# Side-chain swaps in a nanobody against YbeY

The target is endoribonuclease YbeY from Chloroflexota.

Target sequence: MAPPPPVYDISIEIDETITDPIDIAAIRSAIETTLRRLNVQEAGLTVVLTTDEYVRTLNAQYRGFDEPTDVLSFAAQENLPDTPSLALPEEALAEVQHYLGDLVIAYPYSVRQAAHYGNSVTAELQLLVVHGVLHLLGYDHDDKASERTMEALQEEILAQFGHAALARRVYE

Starting nanobody, numbered sequentially rather than by an antibody scheme: QLQLVESGGGLVQAGGSLRLSCTASGSIVDAGWFRQGPGKEREFVAYIFGSTGKIYYADSVKGRFTISRDNAKNTLYLQMNSLKSEDTAVYYCAARILLSPEEDVWGKGTRVTVSS

The two are predicted to dock like this:
Amino acid sequence: MAPPPPVYDISIEIDETITDPIDIAAIRSAIETTLRRLNVQEAGLTVVLTTDEYVRTLNAQYRGFDEPTDVLSFAAQENLPDTPSLALPEEALAEVQHYLGDLVIAYPYSVRQAAHYGNSVTAELQLLVVHGVLHLLGYDHDDKASERTMEALQEEILAQFGHAALARRVYE
Amino acid sequence: QLQLVESGGGLVQAGGSLRLSCTASGSIVDAGWFRQGPGKEREFVAYIFGSTGKIYYADSVKGRFTISRDNAKNTLYLQMNSLKSEDTAVYYCAARILLSPEEDVWGKGTRVTVSS
């Protein structure tokens, strides 16, 4: 008996100041491929493409770092004390439990990084969302073993889009 | 600072209608309405998930209450029709806000009193 198909609810929001054409389907495909590779059956998440300044503000406010960064992840279950005990219907509770969190990407910074390394913006965005989704799923790169595991997954996933070599760069 | 502000509560006759509003300081990922009647525990009323638009209602309000949202205004609504005395409560909104490390944010509540 075949398993039910995965159910992914992926929202991609783009800051109104960004007028470049953006390949939304390619970004969604990279996210879905990552989720399928990790055997995630149901998930929700939101990706926000926004300005460098907004990302810097979030990084300073919530992480205490006043530095540029290309992507931030906001995990829905990032060790906060309580999930709401709200007596939700079982179906609604399941929806809450499947939400992974949010990714926010400094889009102009990403364009400059793509140009610096000679890659398309689409490939750069795919790298960032693969990396961010792995973080939302609990992967990190705090030591060499975890770094190798995360790089290997990123390489395997990005190879499906012809971008395996980009996986070695994300750590930076 | 993340905030939710409810409004629209008041005194209404049984059978009447009210519309509650809840305005968030940021974009809502998902959100809902809860209520606490006199001497009772806080209970679920309605919930909406932003990405899918899925909506859930407590059995006691189905067919009478409608939850909706206006993403451009970061505002959640509860249209309450055919009100009954047992709907008397303080109504609270709760939401998960986009790009926030907090699980859920709660408003301070708005009082609804349904008189016979």
């Amino acid at each position: 008996m075949a398993p039910p198909p995965p159910v992914y609810d992926i929202s991609i929001e783009i800051d109104e100041t960004i007028t470049d054409p953006i390949d939304i389907a390619a970004i969604r495909s990279a996210i879905e491929t990552t989720l399928r590779r990790l055997n995630v059956q149901e998930a929700g998440l939101t990706v926000v493409l926004t300005t460098d300044e907004y990302v810097r503000t979030l990084n300073a406010q919530y992480r205490g770092f006043d530095e540029p960064t290309d992507v931030l992840s906001f995990a829905a279950q990032e060790n906060l004390p309580d999930t709401p005990s709200l007596a939700l219907p079982e179906e609604a509770l399941a929806e809450v439990q499947h939400y992974l969190g949010d990714l926010v990407i400094a889009y102009p910074y990403s364009v400059r990084q793509a140009a610096h390394y000679g890659n398309s913006v689409t490939a750069e965005l795919q790298l960032l969302v693969v990396h961010g989704v792995l973080h939302l799923l609990g992967y990190d790169h705090d030591d060499k073993a975890s770094e190798r595991t995360m790089e290997a997954l990123q390489e395997e996933i990005l190879a499906q889009f012809g971008h395996a070599a980009l996986a070695r760069r994300v750590y930076e | 600072q993340l905030q939710l502000v409810e409004s629209g509560g008041g005194l209404v006759q049984a059978g009447g209608s009210l519309r509650l509003s809840c305005t968030a300081s940021g974009s809502i990922v998902d959100a809902g309405w809860f209520r606490q009647g006199p001497g009772k525990e806080r209970e679920f009323v309605a919930y909406i998930f932003g990405s899918t638009g899925k909506i859930y209602y407590a059995d006691s309000v189905k067919g009478r209450f409608t939850i909706s949202r206006d993403n451009a205004k970061n505002t959640l609504y509860l249209q309450m029709n055919s009100l009954k005395s047992e709907d008397t409560a303080v109504y609270y909104c709760a939401a998960r806000i986009l790009l926030s490390p907090e699980e859920d944010v709660w408003g301070k509540g708005t009082r609804v009193t349904v008189s016979s």

All structures and outcomes here come from computation, not from experiment.

## 1. V29Y

Against the starting design, our first reference, the V29Y mutant loses heavily on predicted affinity. Binder Val29 rests against target Tyr99, whereas the mutant cannot be placed reliably on the target. A likely reading is that a large ring does not fit where the compact valine sits.

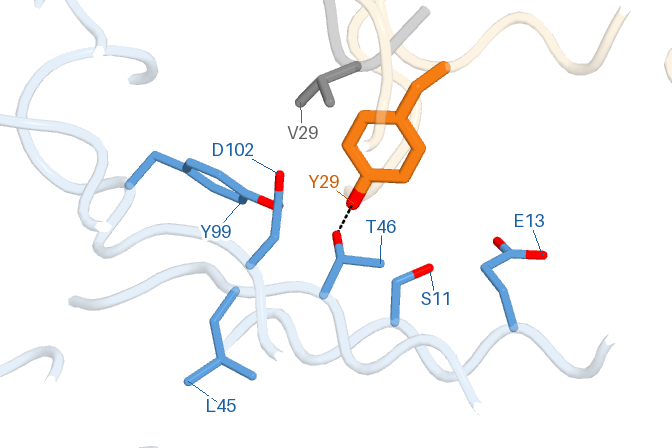
V29Y, with the old side chain gray, the new one orange and target residues blue, including Thr46, Tyr99 and Asp102. Here and below, any dashes link polar atoms that lie close in one sampled model; the discussion ignores those that don't recur across predictions.

## 2. D30Y

The prediction for D30Y is improved binding. Binder Asp30 only grazes Val96, on a target helix, while tyrosine lies against both target Val96 and Tyr99. An aromatic ring plausibly suits this largely nonpolar patch better than a carboxylate, which is costly to take out of water.

Elsewhere, binder Tyr47 reaches target Val96 and binder Pro101 gains a backbone hydrogen bond to target Gln77, though binder Phe34 and Trp106 leave target Leu86. This mutant becomes the reference.

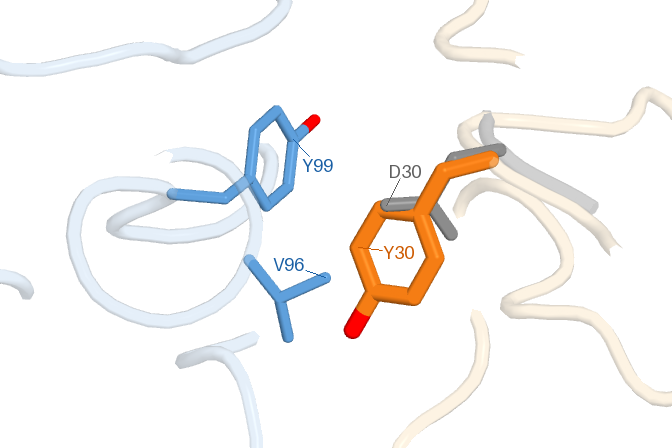
D30Y beside target Val96 and Tyr99.

## 3. L98R

With L98R, binding is expected to fall far below the reference. Binder Leu98 covers Thr46, Val48 and Asp102 on the target's strands. Arginine keeps only Thr46 of these and forms a salt bridge with target Glu13. Binder Arg96 also loses target Tyr99, and binder Leu99 loses target Phe74. The new charge pair apparently cannot repay the lost packing, and the swap is dropped.

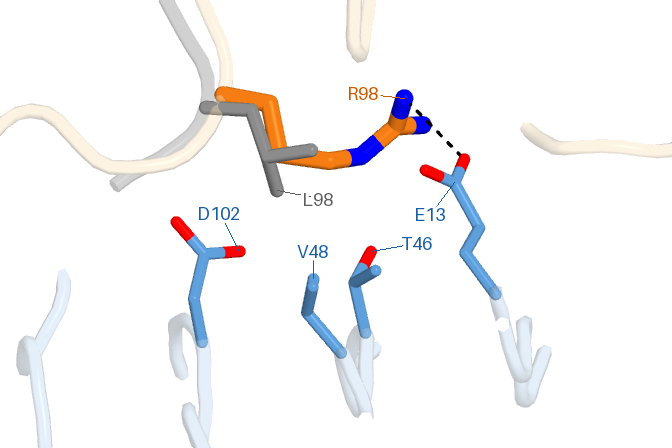
L98R with target Glu13, Thr46, Val48 and Asp102.

## 4. G50I and E103P

Where G50I and E103P are made, predicted affinity climbs. Binder position 50 has no lasting target contact as glycine or isoleucine. Binder Glu103 just brushes target Gln77, while proline settles against Leu80 in a target loop. Binder Phe34 and Trp106 regain target Leu86, and the backbone hydrogen bond to target Gln77 disappears.

The added nonpolar contact may help, and both swaps may stiffen the backbone, but neither can be credited alone. Both pass into the new reference.

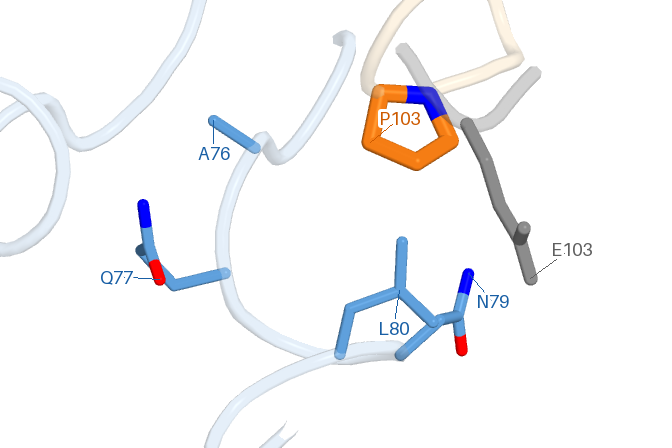
E103P near target Ala76, Gln77, Asn79 and Leu80.

## 5. K54S and R96Y

Together, K54S and R96Y are computed to be strongly unfavorable. In the reference, binder Lys54 forms a salt bridge with target Glu95. Binder Arg96 forms another with target Asp102, hydrogen-bonds to the backbone of target Phe74, and leans on target Ala76 and Tyr99.

The mutant has no dependable bound structure. Removing positive charges that face acidic residues may be the cause, though the swaps cannot be judged separately. The reference stays.

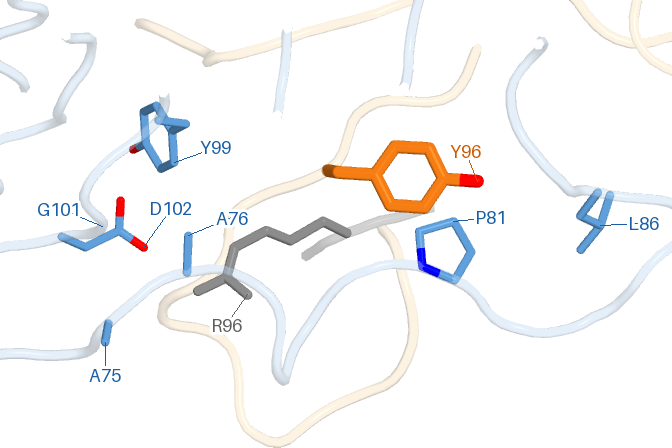
R96Y among target residues including Ala76, Tyr99 and Asp102.

## 6. L98A

The L98A mutant is predicted to bind much less strongly than the reference. Alanine is too short to reach target Thr46 and Val48 and hardly meets target Asp102. Binder Leu99 again loses target Phe74. Since both a small residue and a long, charged one fare badly, leucine's nonpolar bulk seems to be what this strand surface needs, and it is retained.

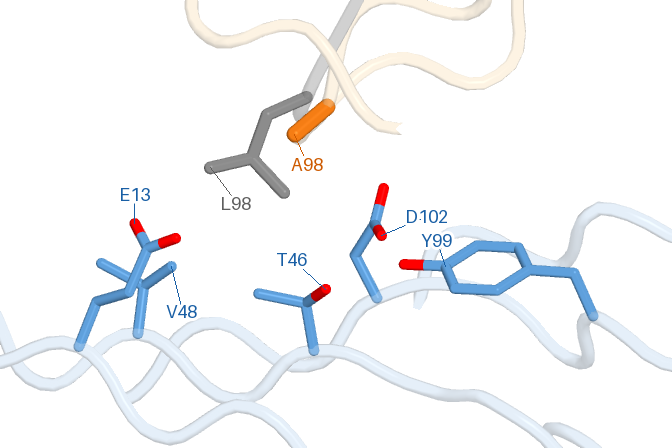
L98A facing target residues including Thr46, Val48 and Asp102.

## 7. Y30N and F49Y

Against the reference, the mutant with Y30N and F49Y loses on modelled affinity. Binder Asn30 keeps only a trace of tyrosine's contact with target Val96. Binder Tyr49 lies against target Glu95 and Tyr99, as phenylalanine does. The contacts point to lost packing at position 30, but a cost from the added hydroxyl at 49 cannot be excluded. Neither swap is kept.

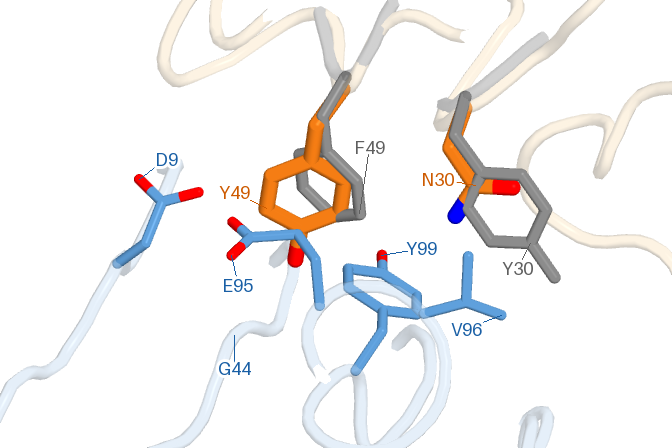
F49Y and Y30N with target residues including Glu95, Val96 and Tyr99.

## 8. V29L and Y56A

For V29L with Y56A, the prediction is severely impaired binding. Binder Tyr56 covers Glu91 and Ala92 on the target helix, while alanine merely skims target Pro89 and Glu91. Binder Leu29 still meets target Tyr99, but binder Arg96 loses that residue and its hydrogen bond to target Phe74, and binder Leu98 loses target Val48.

Uncovering the helix, crowding at position 29, or both could be responsible. The pair is set aside.

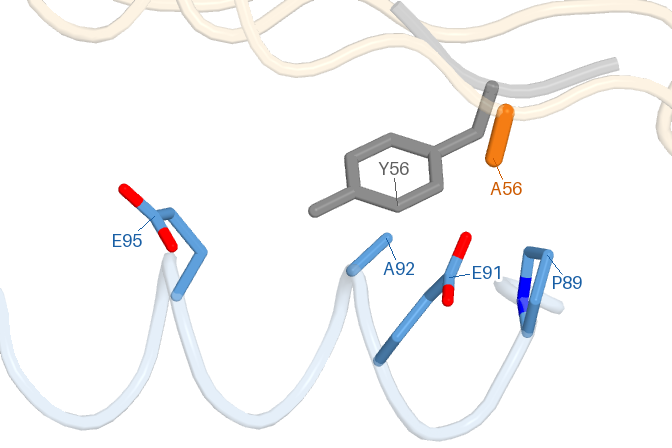
Y56A beside target Pro89, Glu91, Ala92 and Glu95.

## 9. L99Y

Once L99Y is introduced, binding is expected to decrease sharply. Binder Leu99 nestles among target Val48, Tyr54, Phe74, Asp102 and Val104, with a backbone hydrogen bond to Asp102. Tyrosine keeps that bond and reaches target Leu58, but gives up packing against Phe74 and Asp102. Binder Leu98 also comes off target Val48.

The longer, rigid side chain probably fits this mostly hydrophobic pocket poorly and disturbs its neighbor. Leucine stays.

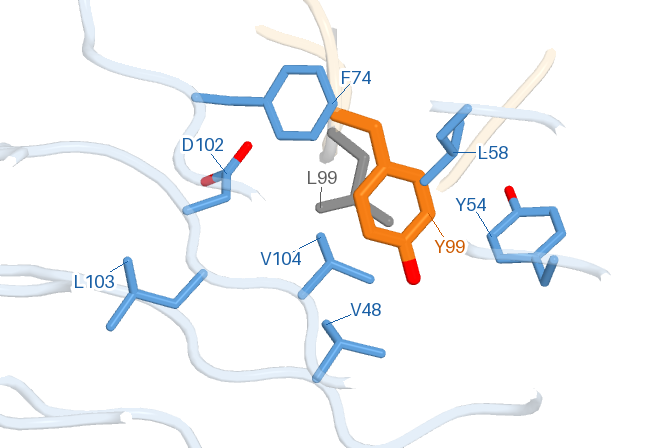
L99Y among target residues including Val48, Tyr54, Leu58, Phe74 and Val104.

## 10. V29T and R96Y

With V29T and R96Y in place, predicted affinity falls. Binder Thr29 preserves the contact with target Tyr99. Binder Tyr96 touches target Ala76, Tyr99 and Asp102, but a neutral hydrogen bond replaces the salt bridge to Asp102, and the bond to the backbone of target Phe74 is gone.

The ring thus seems to reproduce arginine's packing better than its polar interactions, although threonine's polarity may also cost something. The reference is unchanged.

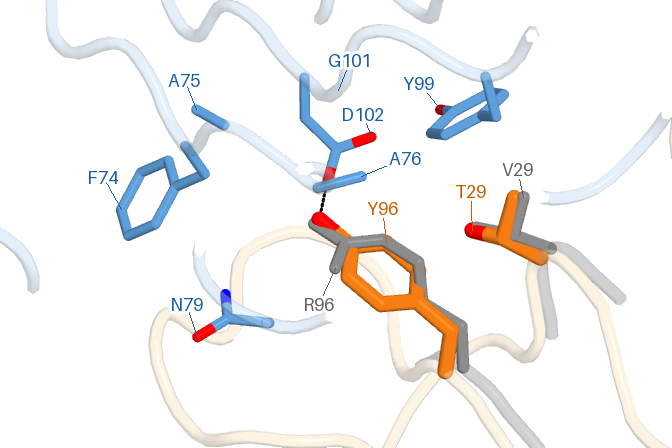
R96Y and V29T with target residues including Phe74, Ala76, Tyr99 and Asp102.

## 11. V29H

V29H is modelled as unfavorable for binding. Histidine still touches target Tyr99, but binder Arg96 no longer does, and a new hydrogen bond from binder Tyr56 to target Glu95 does not make up the difference. Taken with V29Y, this suggests that a ring at position 29 crowds the binder residues around target Tyr99. Valine remains.

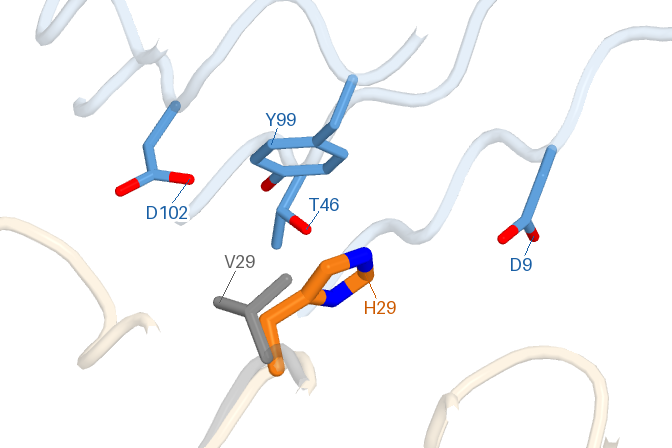
V29H near target Asp9, Thr46, Tyr99 and Asp102.

## 12. L99G

The L99G mutant is expected to bind less strongly and is not kept. Glycine retains the backbone hydrogen bond to target Asp102 but leaves leucine's pocket empty, and binder Thr52 loses target Asp9. The penalty is milder than for L99Y, so an ill-fitting side chain may cost more here than a missing one.

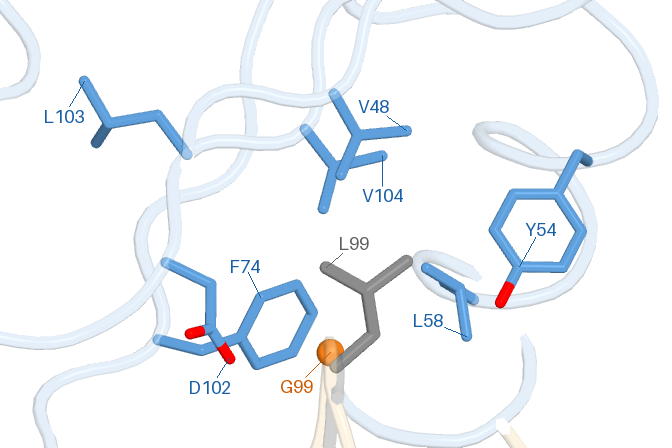
L99G with target residues including Val48, Tyr54, Phe74, Asp102 and Val104.

## 13. Y30V and F49M

Compared with the reference, the mutant carrying Y30V and F49M loses by a wide margin on predicted affinity. The swaps remove the binder rings that cover target Val96 (from position 30) and target Glu95 and Tyr99 (from 49). No trustworthy placement emerges, so the new contacts are unknown. Broad aromatic surfaces may matter at one or both positions, and both rings are retained.

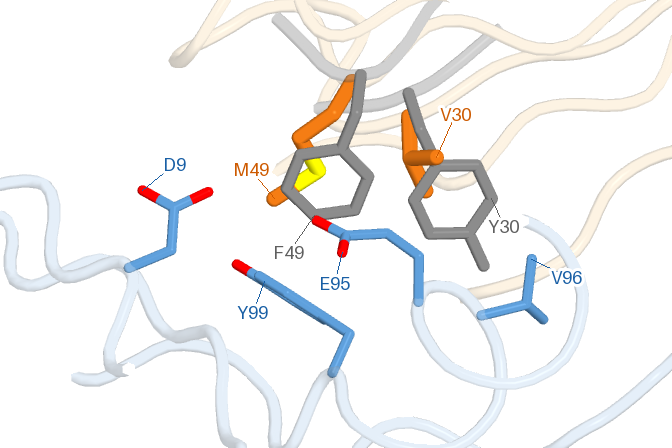
F49M and Y30V with target Asp9, Glu95, Val96 and Tyr99.

## 14. R96H and D104M

For R96H with D104M, the computed result is essentially unaltered binding. Binder His96 offers only a hydrogen bond to target Asp102 in place of arginine's network. Binder Met104, however, rests on target Leu86, which aspartate scarcely reaches. A nonpolar gain may offset a polar loss, or both swaps may matter little. The reference stands.

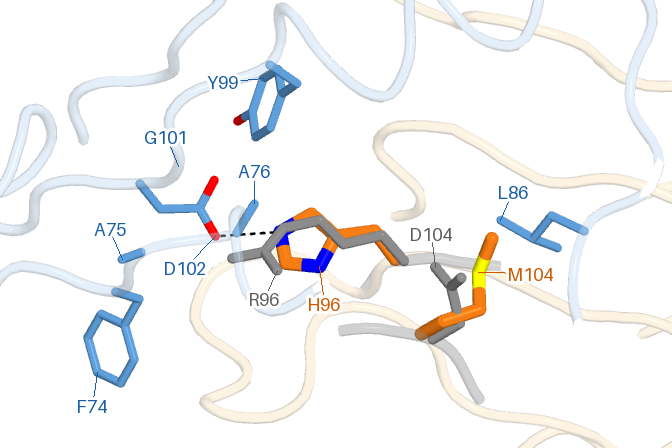
R96H and D104M with target residues including Phe74, Leu86 and Asp102.

## 15. Y56R and L98R

After Y56R and L98R, binding is expected to drop far below the reference. Binder Arg56 keeps target Glu91, loses Ala92 and forms a salt bridge with Glu95. Binder Arg98 pairs with target Glu13 but loses Val48. L98R already fares very poorly alone, so this says little about Y56R. Added salt bridges again seem unable to replace nonpolar packing, and neither swap is kept.

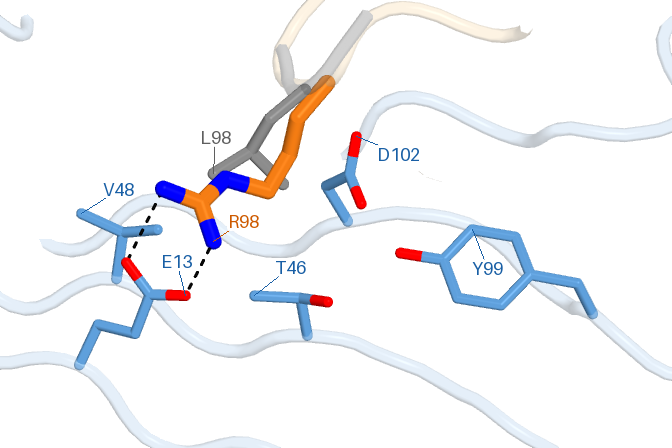
L98R beside target residues including Glu13, Thr46, Val48 and Asp102.

## 16. Y30H and K54I

Where Y30H and K54I are made, predicted affinity is roughly preserved. Binder His30 lies against target Val96 as tyrosine does, while binder Ile54 gives up the salt bridge to target Glu95 and makes only faint contact. Unless the effects cancel, another ring can serve at 30 and the charge at 54 is dispensable. The reference does not change.

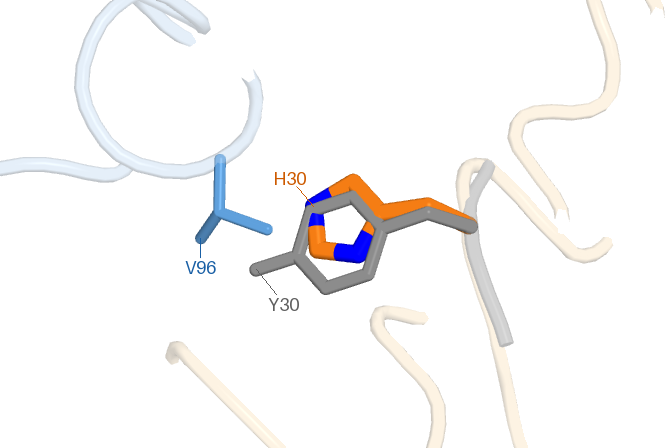
Y30H next to target Val96.

## 17. T52K and K54S

T52K with K54S is predicted to be favorable for binding. Binder Thr52 touches Asp9 on a target strand, and the longer lysine reaches both target Asp9 and Glu95. Binder Ser54 trades the salt bridge with Glu95 for a hydrogen bond, and binder Tyr47 gains one to the same residue.

Moving the positive charge between two acidic residues may help, as may the hydroxyls around target Glu95, but the credit belongs to the pair. The result also suggests that K54S alone does not explain mutant 5. Both swaps are carried forward.

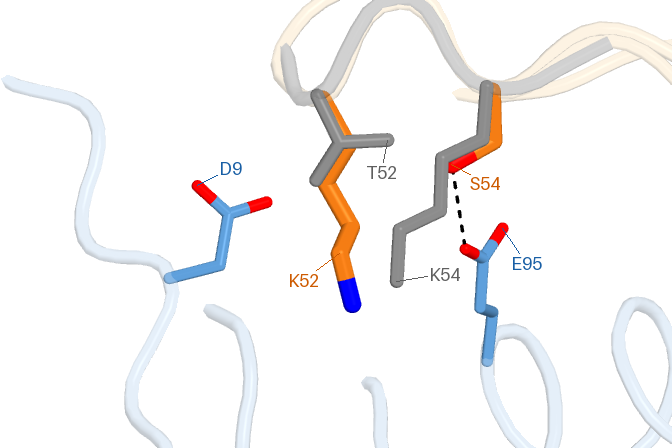
T52K and K54S with target Asp9 and Glu95.

## What this target wants from a binder

The best design overall is mutant 17, which carries D30Y, G50I, T52K, K54S and E103P. Its interface is modelled with confidence, and it is predicted to bind far better than the start.

Final sequence: QLQLVESGGGLVQAGGSLRLSCTASGSIVYAGWFRQGPGKEREFVAYIFISKGSIYYADSVKGRFTISRDNAKNTLYLQMNSLKSEDTAVYYCAARILLSPEPDVWGKGTRVTVSS

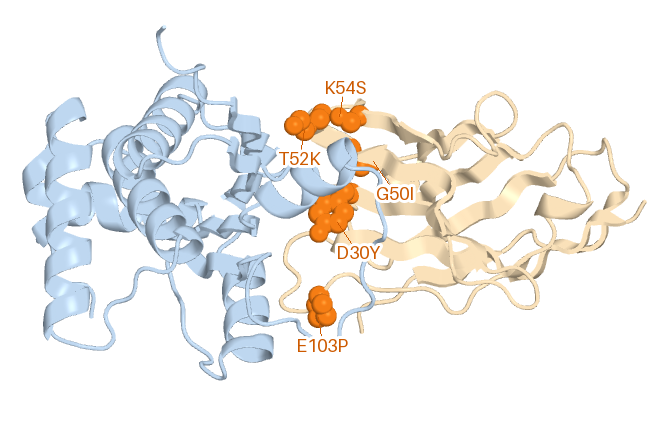
The whole final complex, with the target pale blue, the binder pale orange and side chains that differ from the start as orange spheres.

The predictions favor leucines at binder positions 98 and 99, one covering target Thr46 and Val48 and the other filling the pocket lined by target Tyr54, Phe74 and Val104. Around target Val96 and Tyr99, they favor a compact valine at binder position 29 and a ring at 30. Binder Phe49 and Tyr56 also cover the target helix, though they are only varied alongside other swaps. Binder Phe34, Phe44, Tyr47 and Trp106, never varied, line the target loop from Leu86 to Pro89.

The target's acidic residues take polar partners: binder Arg96 for target Asp102, and binder Lys52 with Ser54 for the patch at target Asp9 and Glu95. Histidine is tolerated at 96 when paired with D104M. Binder Ile50 and Pro103 are favored together, although neither is among the final contacts.

The predictions argue against rings at binder position 29, against paired swaps that strip aromatic cover from the helix, and against emptying or overfilling the leucine sites, even when a new salt bridge is on offer.